User: What surface does this minibinder cover on its target, the bacterial undecaprenyl-phosphate 4-deoxy-4-formamido-L-arabinose transferase?

Target sequence: MHPEVSVVIPVKDEDENIDALAREIDASLAPANFSWECLWIDDGSTDGTAKALIKLHEKNPRHRFILLAGNFGQSAALSVGFQNTVGDIIATLDGDGQNDPADIPRLITLLQEHNADMVNGVRSKRNDSFVRKISSRIANGFRNWVTGDNITDVGCALRVFRSRCVKRIPVFKGMHRFFPTLVRIQGFSRIIESPVNHRPRTRGKTKYGIQNRLWVGLADLGAVKWMQSRLVFPEIQSQTDAPKSKEGK

Starting binder: SPPTLEELKEQAKDTMEIVKEISEEVVDYLKEEGEEDSEEKIEEVEELFKQVEEAVEILMNSGLPAEDFQFLMQMIFLLFGIDILDILN

Predicted complex (target, then binder):
């Protein structure tokens, strides 16, 4: 079976959230008019996460998993997920229960209706009026330096995009912060934003962000700018068929 | 016409006051919210502000041409905006 939609979920030490989130995904996608799979990428968890994923897969084969040999970071886990899913549309979620899977079908509809390459979720104003206030202060106060459309909510992991947009993205630590930019440098320019429901963390503790955020960010922006001038993404005109798989004709 | 280096430096000073105000508002919000990770997020905001101050000070004293000064200052303020919103998650 070739699923139309692949949900990709990086996890690290989220054993308390696996079963609840899986049930929400099943309930949210069960009424959908598309076939789907869900791929969990365990980024070297040390708690019961791997066991929970194994039991989840045994109960429901739509939920697949990959166990990484160690902790490589969220960007690496996402990349492994992108390379190992088969859906033409990919949706991403965090494993901490803060994203609402019920938004996935609506974001897919937006992707298709606008013929977009990517729909980037932005956290809902309904639950985070302070975040909206700060965002507005930034847009107005920084107008001499940046346009408002350059400051995107890159912290929300709920995104939907066509798989071709992410299969060839370069992998480096923290690259997920520059995901819309990395999609654009490949020539995929139809990126739209949509509000999504952001919820308080239901269990466990939030992990911290990157130390030295500004200095690392400046180095990464320099690297991304360099990549914009150097990376090549060839388009194939035609090719012969690959050798047949073990499954045969 | 393009702004002079002196105009850019004045604009940067004005923007740093806004960066300071935003940082203080976010810290106050996180203190009032009192979530389990609020203290750690407060430390992240304070470290981010310190780094922005350091970077801006370096550029103010750098002797760079206006075009290079403007570009690097744009990147600093863009990253502040991205990072402050990310911390609020």
């Amino acid at each position: 079976m070739h699923p139309e939609v692949s949900v990709v979920i990086p996890v690290k030490d989220e054993d308390e959230n696996i079963d609840a989130l899986a049930r929400e995904i099943d309930a949210s996608l069960a009424p959908a008019n598309f076939s789907w799979e869900c791929l969990w990428i365990d980024d070297g968890s040390t708690d019961g996460t791997a066991k929970a994923l194994i039991k989840l897969h045994e109960k429901n084969p739509r939920h697949r998993f990959i166990l990484l040999a160690g902790n490589f970071g969220q960007s690496a886990a996402l990349s492994v997920g992108f390379q190992n899913t088969v859906g033409d549309i990919i949706a991403t979620l965090d494993g901490d229960g803060q994203n609402d899977p019920a938004d996935i079908p609506r974001l897919i509809t937006l992707l298709q209706e606008h013929n977009a390459d990517m729909v980037n979720g932005v956290r809902s104003k309904r639950n985070d009026s302070f975040v909206r206030k700060i965002s507005s202060r930034i847009a107005n106060g920084f107008r001499n330096w940046v346009t408002g459309d350059n400051i995107t909510d890159v912290g929300c992991a709920l995104r939907v995009f066509r798989s071709r947009c992410v299969k060839r993205i370069p992998v480096f630590k923290g690259m997920h912060r520059f995901f819309p930019t990395l999609v654009r440098i490949q020539g995929f320019s139809r990126i739209i934003e949509s509000p999504v429901n952001h919820r308080p963390r239901t269990r466990g503790k939030t992990k911290y962000g990157i130390q030295n955020r500004l200095w690392v960010g400046l180095a990464d922006l320099g690297a991304v700018k360099w990549m914009q001038s150097r990376l090549v993404f060839p388009e194939i005109q035609s090719q012969t068929d690959a050798p047949k798989s073990k499954e045969g004709k | 016409s393009p702004p002079t280096l002196e105009e850019l430096k004045e604009q940067a000073k004005d923007t740093m006051e806004i960066v300071k105000e935003i940082s203080e508002e976010v810290v106050d919000y996180l203190k009032e919210e009192g979530e389990e990770d609020s203290e750690e997020k407060i430390e992240e905001v304070e470290e981010l502000f310190k780094q922005v101050e350091e970077a801006v000070e370096i550029l103010m004293n750098s002797g760079l041409p206006a075009e290079d000064f403007q570009f690097l200052m744009q990147m600093i303020f863009l990253l502040f905006g991205i990072d402050i919103l990310d911390i609020l998650n």

Model: Its three helices cover a largely greasy stretch of target helices and loops, including Phe130, Ile134, Phe142, Trp145, Leu214 and Leu218, dotted with basic residues such as Arg137 and Arg213. The structures and binding changes here all come from a computational model, not from measurement. Residues numbered up to 89 are the binder's, and higher ones are the target's.

User: What does Y29H+D37S+L85V do?

Model: Predicted binding is about the same, so the parent sequence stays. His29 rests on target Phe130 as tyrosine does, and position 37 has no lasting contact either way. Val85 only grazes Ser135 and Ile138, apparently at little cost.

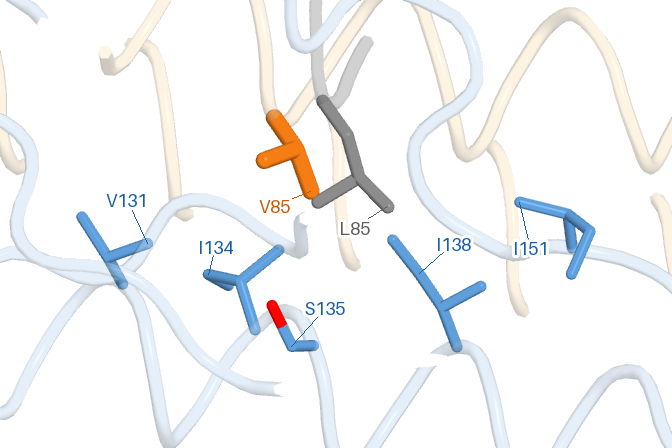
L85V near target Ser135 and Ile138, with the old side chain gray, the new one orange and target residues blue. The close-ups each come from a single predicted structure, whose polar contacts are dashed; the text counts only contacts that most of the models share.

User: And L8M+F77L+L78T?

Model: The modelled interaction hardly changes, and the parent sequence is kept. Met8 still meets target Trp145, and Leu77 both Phe142 and Trp145. Thr78 gives up most of leucine's contact with Val146, Asn150 and Ile151, suggesting that leucine is dispensable there.

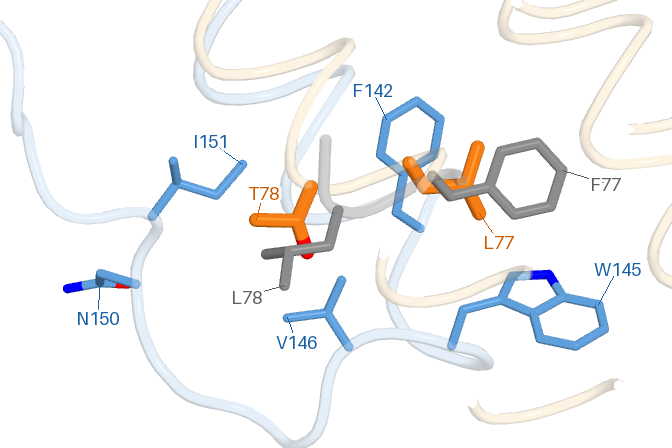
L78T and F77L beside target Phe142, Trp145 and Val146.

User: How about L78E+L79A+D83Q?

Model: This mutant is predicted to bind better and becomes the parent sequence. Glu78 keeps nonpolar contact with target Val146 and Ile151 while adding a salt bridge to Lys225. Ala79 retains Gly217 and Leu218 despite its smaller size, and Gln83 hydrogen-bonds to Arg213, which aspartate merely lies against. The new polar pairings plausibly help, though no mutation is isolated.

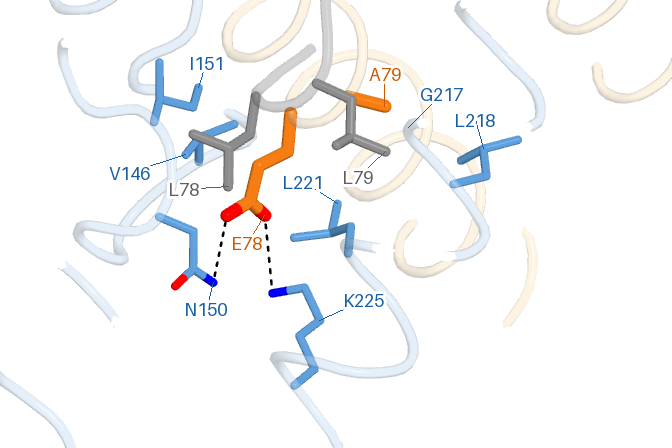
L79A and L78E among target Ile151, Leu218, Leu221 and Lys225.

User: What happens with D37F+E40K+Q51E+L88V?

Model: It is an equally good predicted binder, more or less, so nothing carries forward. Phe37 settles against target Thr206, while Lys40 loses Tyr208. Glu51 drops a hydrogen bond to Asn212 but keeps one to the Leu214 backbone. Val88 holds Val131, letting go of Phe130 and Ile134.

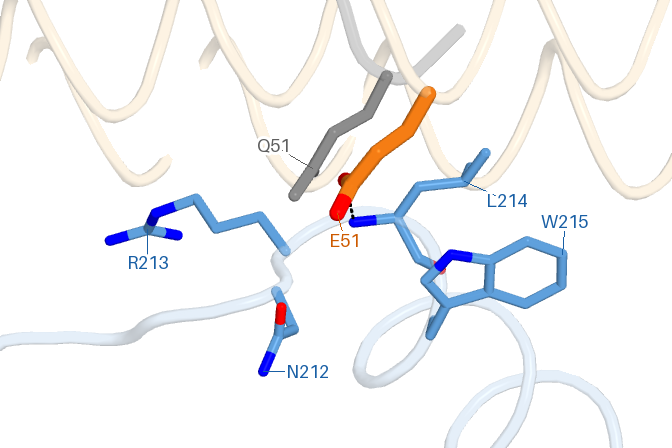
Q51E beside target Asn212 and Leu214.

User: What about Y29I+K31E+E36P+V52T?

Model: The modelled interaction gets stronger, making this the parent sequence. Ile29 trades tyrosine's contact with target Asn127 for Ile134 and keeps Phe130, a sensible match of greasy surfaces. Glu31 has no steady partner, Pro36 and Thr52 only brush the target, and binder Glu33 gains a salt bridge to Arg123. The credit cannot be divided among the mutations.

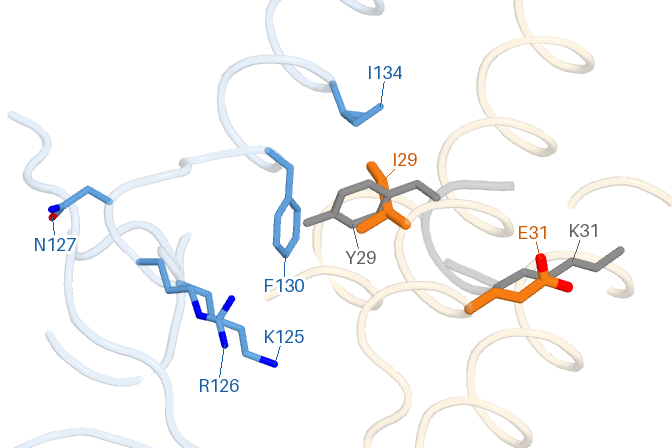
Y29I and K31E with target Asn127, Phe130 and Ile134.

User: How does E33L+E39P+E78M+Q83E fare?

Model: It is predicted to bind worse, and is dropped. Leu33 and Met78 forfeit salt bridges to target Arg123 and Lys225. Glu83 trades hydrogen bonds for salt bridges with Arg177 and Arg213, without rescuing the mutant. Pro39 lies off the interface, but proline could disturb the second helix.

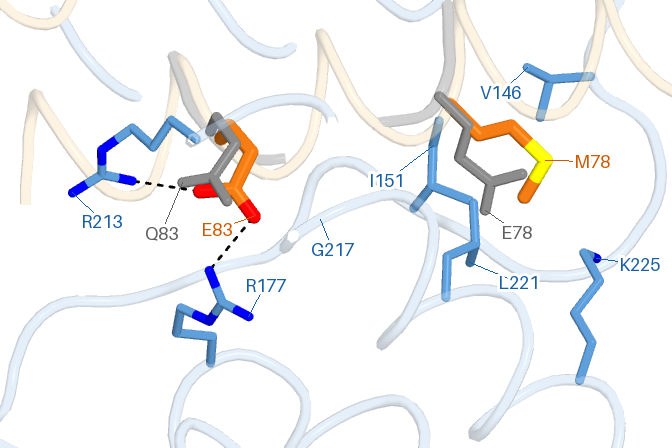
E78M and Q83E near target Arg177, Arg213 and Lys225.

User: And Q11R+F69I+L85I?

Model: The set is predicted to diminish binding, so the parent sequence stands. Arg11 keeps target Trp145 and adds a hydrogen bond to the Asn144 backbone. Ile69 loses a faint touch on Trp145, and Ile85 loses Ile134. These modest changes don't clearly explain the decline.

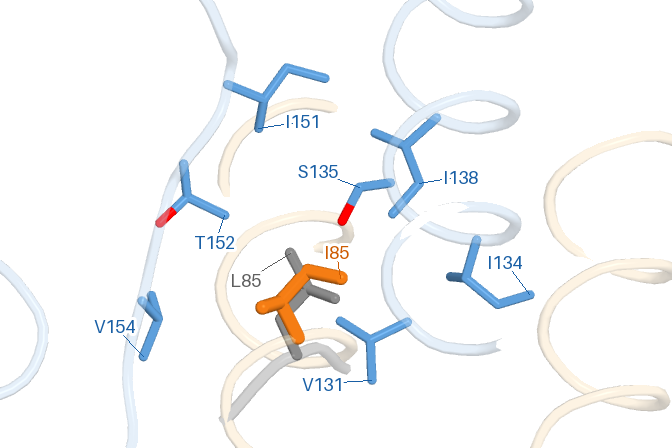
L85I among target Ile134, Ser135, Ile138 and Val154.

User: What comes of L48M+A79D+I84L+L85I?

Model: The modelled interaction gets much weaker, and the mutant is set aside. Asp79 hydrogen-bonds to the backbone of target Leu218, but puts a charge among leucines, where shedding water is probably costly. Met48 loses Arg213, and although Leu84 gains firmer contact with Ile134, Ile85 leaves Ile134, Ser135 and Ile138.

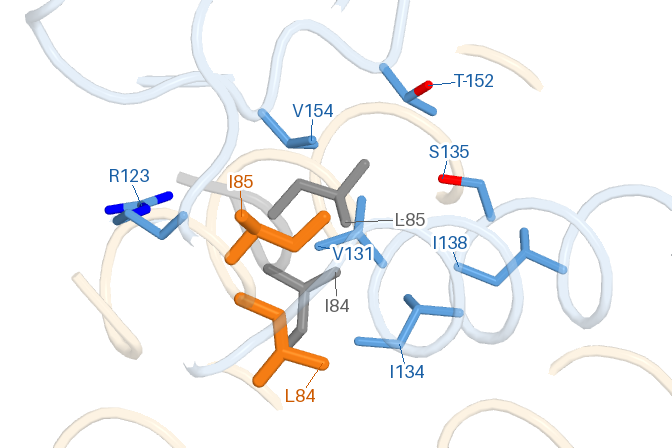
L85I and I84L near target Val131, Ile134 and Val154.

User: What does E21K+E40G+Q51K+L88G do?

Model: It is far less likely to bind, by the model, and is not kept. The binder sits differently, with Lys51 against target Arg137 instead of Asn212 and Leu214. Lys21 cannot make glutamate's salt bridge to Arg137. The glycines lose their predecessors' contacts, including Tyr208 for position 40 and Phe130 for 88, and may also loosen the helices.

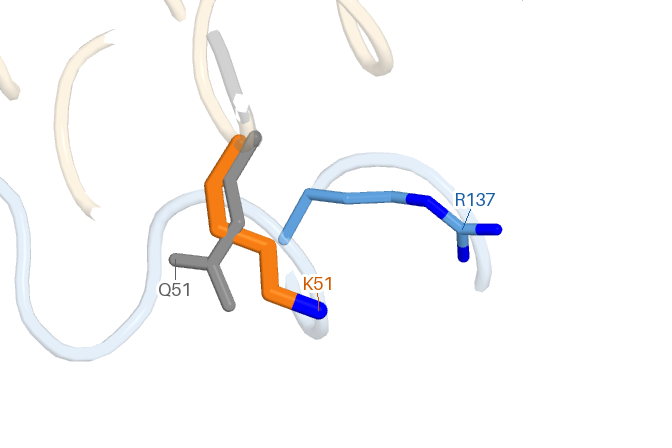
Q51K and target Arg137, with the old binder laid onto the new pose.

User: How about I18R+E33G+A55R+I82L?

Model: This is a much poorer predicted binder, so the parent sequence remains. The model cannot place it reliably, leaving its contacts unknown. In the parent sequence, Ile18 lies on target Gly141, Glu33 pairs with Arg123, Ala55 skims Leu214, and Ile82 meets Val154 and Phe178. Bulky, charged arginines may suit those nonpolar spots badly.

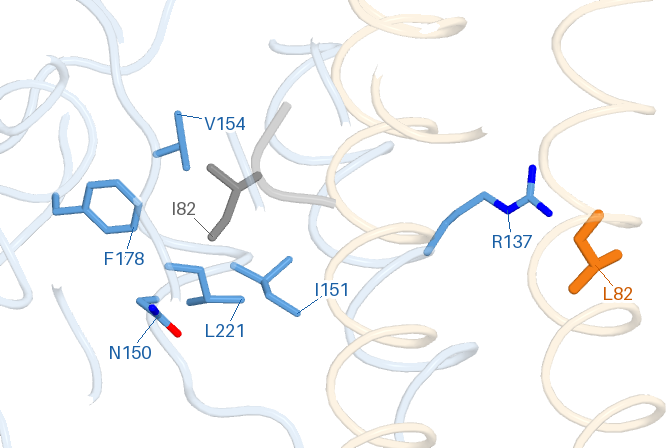
I82L near target Val154 and Phe178, with the mutant laid onto the earlier design's pose.

User: And E33L+Q70K+Q74S+F80Y?

Model: Together they are predicted to boost binding, and this becomes the parent sequence. Leu33 keeps target Phe130 without the Arg123 salt bridge. Lys70 lies more fully against Trp145, Ser74 preserves the hydrogen bond to that residue's backbone, and Tyr80 stays on Phe142. Closer cover of Trp145 may help. E33L also appears in an earlier, poorer mutant, so it does not decide the outcome alone.

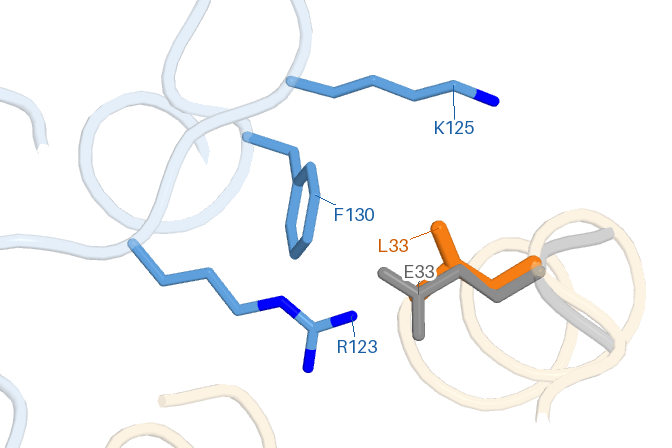
E33L beside target Arg123 and Phe130.

User: What happens with I18V+K41M+F69L+E78D?

Model: Predicted binding falls sharply, and none of it is retained. Asp78 keeps the charge but seems too short, losing the salt bridge to target Lys225, the hydrogen bond to Asn150 and contact with Ile151. Leu69 loses a light touch on Trp145. Val18 adds Phe142 and Met41 removes a like charge near Arg123, evidently without compensating.

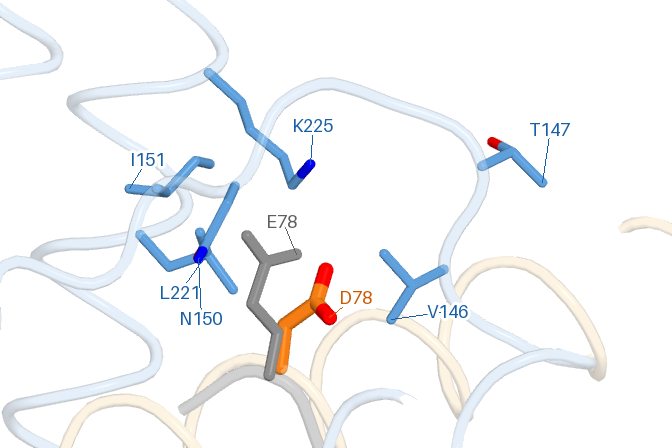
E78D with target Asn150, Ile151 and Lys225.

User: What about E25L+Q83R+L85Y+I87V?

Model: The mutant is predicted to bind far worse and is discarded. Leu25 cannot form the salt bridge to target Arg137. Arg83 leaves Arg213 for Gln211 and comes close to Arg177, which probably repels it. Tyr85 loses Ile134 and Ile151, and Val87 slips off Arg213.

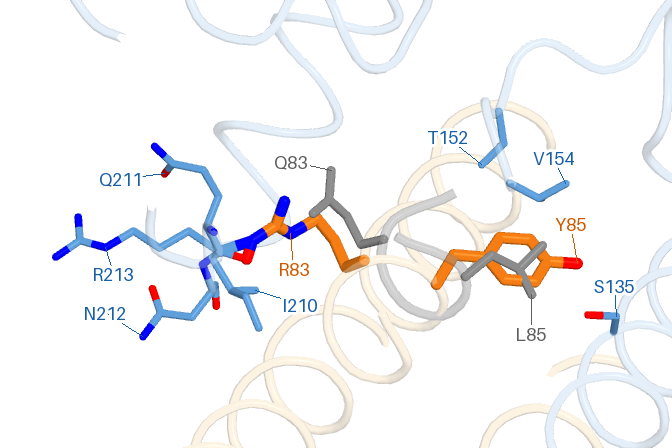
L85Y and Q83R near target Val154, Gln211 and Arg213.

User: How does I18T+E21M+L33Q+N89D fare?

Model: The modelled interaction weakens greatly, so the parent sequence holds. Thr18 and Gln33 have only slight contact with target Gly141 and Phe130, respectively, and Met21 loses the Arg137 salt bridge. Asp89 gains a salt bridge to Arg123 but abandons Val131, Gly155 and Cys156. One new charge pair apparently cannot offset so much lost fit.

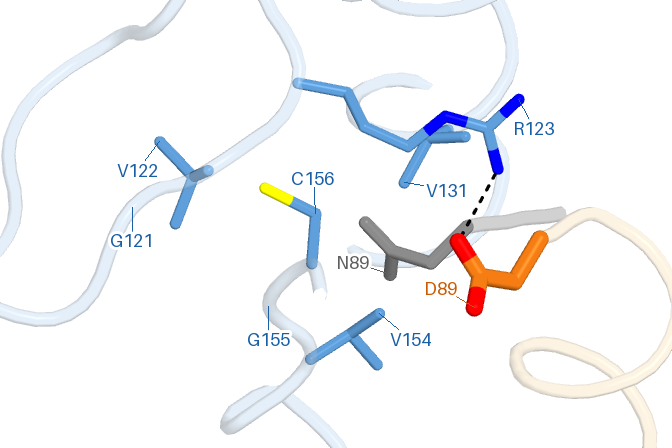
N89D near target Arg123, Val131, Gly155 and Cys156.

User: And A12S+E25D+L33I+A55Y?

Model: By the model, it is much less likely to bind, and it goes no further. Ser12 and Ile33 keep target Trp145 and Phe130. Asp25 still pairs with Arg137 but loses Ile134, and binder Glu21 loses its own bridge to Arg137. Tyr55 adds contact with Leu214, Trp215 and Leu218, though its bulk might shift the binder.

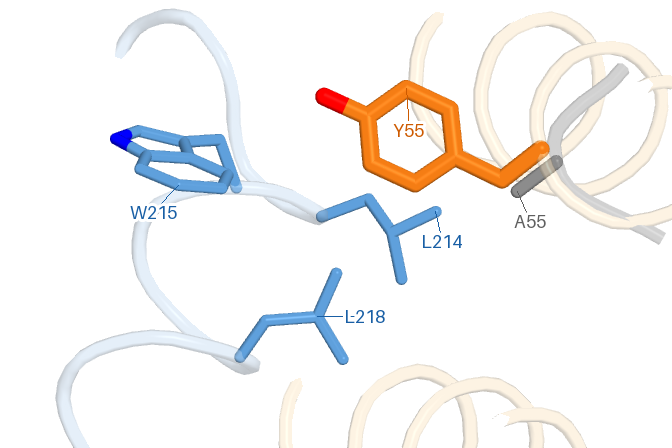
A55Y against target Leu214, Trp215 and Leu218.

User: What comes of I29Y+E78M+A79L?

Model: It is a far poorer predicted binder than the parent sequence, which stays. Tyr29 loses target Ile134. Met78 keeps only Val146, with no link to Asn150 or Lys225. Leu79 touches more of the target than alanine does, adding Leu214 and Gly217, so extra contact alone is evidently not enough.

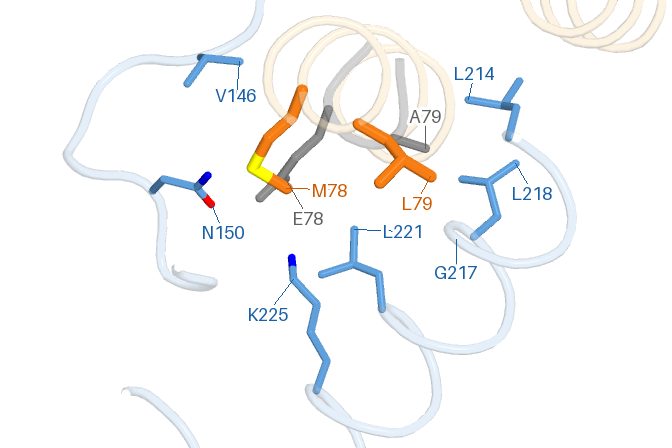
E78M and A79L near target Val146, Leu218 and Lys225.

User: What does A55T+M73T+Q83N do?

Model: It is predicted to diminish binding steeply, and is rejected. Asn83 still hydrogen-bonds to target Arg213 but loses Gly217, and Thr55 remains marginal. Thr73 leaves Trp145, as do binder Leu8, Gln11 and Ala12. The breakup of that cluster is a plausible cause.

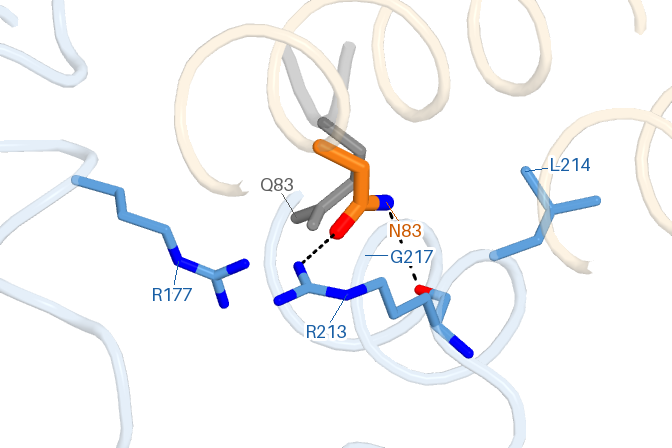
Q83N beside target Arg213 and Gly217.

User: How about I29Y+E31K+S74K+Q83F?

Model: The modelled interaction gets far weaker, leaving the parent sequence in place. Lys74 loses the hydrogen bond to the backbone of target Trp145, and Phe83 lies against Arg213 without glutamine's hydrogen bond. Tyr29 again loses Ile134, though it bonds to Asn127, and Lys31 has no steady contact. The lost hydrogen bonds may contribute.

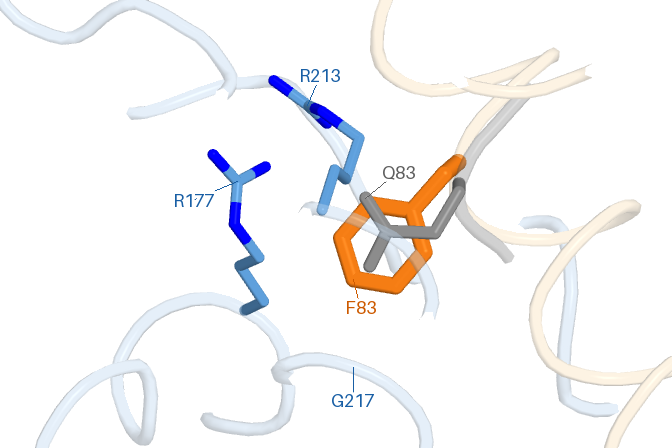
Q83F among target Arg177, Arg213 and Gly217.

User: Which design comes out best, and what does this target want?

Model: The best carries Y29I+K31E+E33L+E36P+V52T+Q70K+Q74S+L78E+L79A+F80Y+D83Q. It is predicted to bind far better than the start, with a confidently modelled interface.

Final binder: SPPTLEELKEQAKDTMEIVKEISEEVVDILEELGEPDSEEKIEEVEELFKQTEEAVEILMNSGLPAEDFKFLMSMIFEAYGIQILDILN

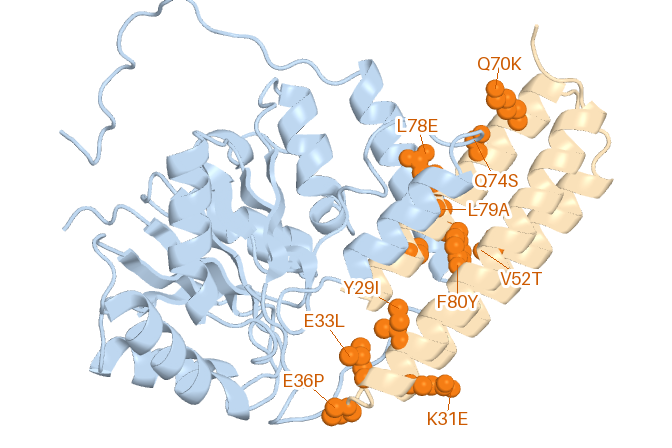
The final complex, with the target pale blue, the binder pale orange and side chains that differ from the start as orange spheres.

Since mutations always come in groups, each preference is an inference. The predictions favor nonpolar cover of the target's greasy patches: Leu8, Ala12, Met73 and Phe77 around Trp145, Ile29 on Phe130 and Ile134, and Ile82 and Leu85 near Val154. Small alanine suits position 79, against Leu218.

They also favor polar side chains with the right reach: Glu21 and Glu25 for target Arg137, Glu78 for Lys225 and Asn150, and neutral Gln83 and acidic Asp86 for Arg213. Serine or glutamine at 74 can hydrogen-bond to the Trp145 backbone.

The predictions argue against charge at 79, positive residues at 21 or 83, bulk at 55, shortening Glu25, Glu78 or Gln83, and glycine or proline within the helices.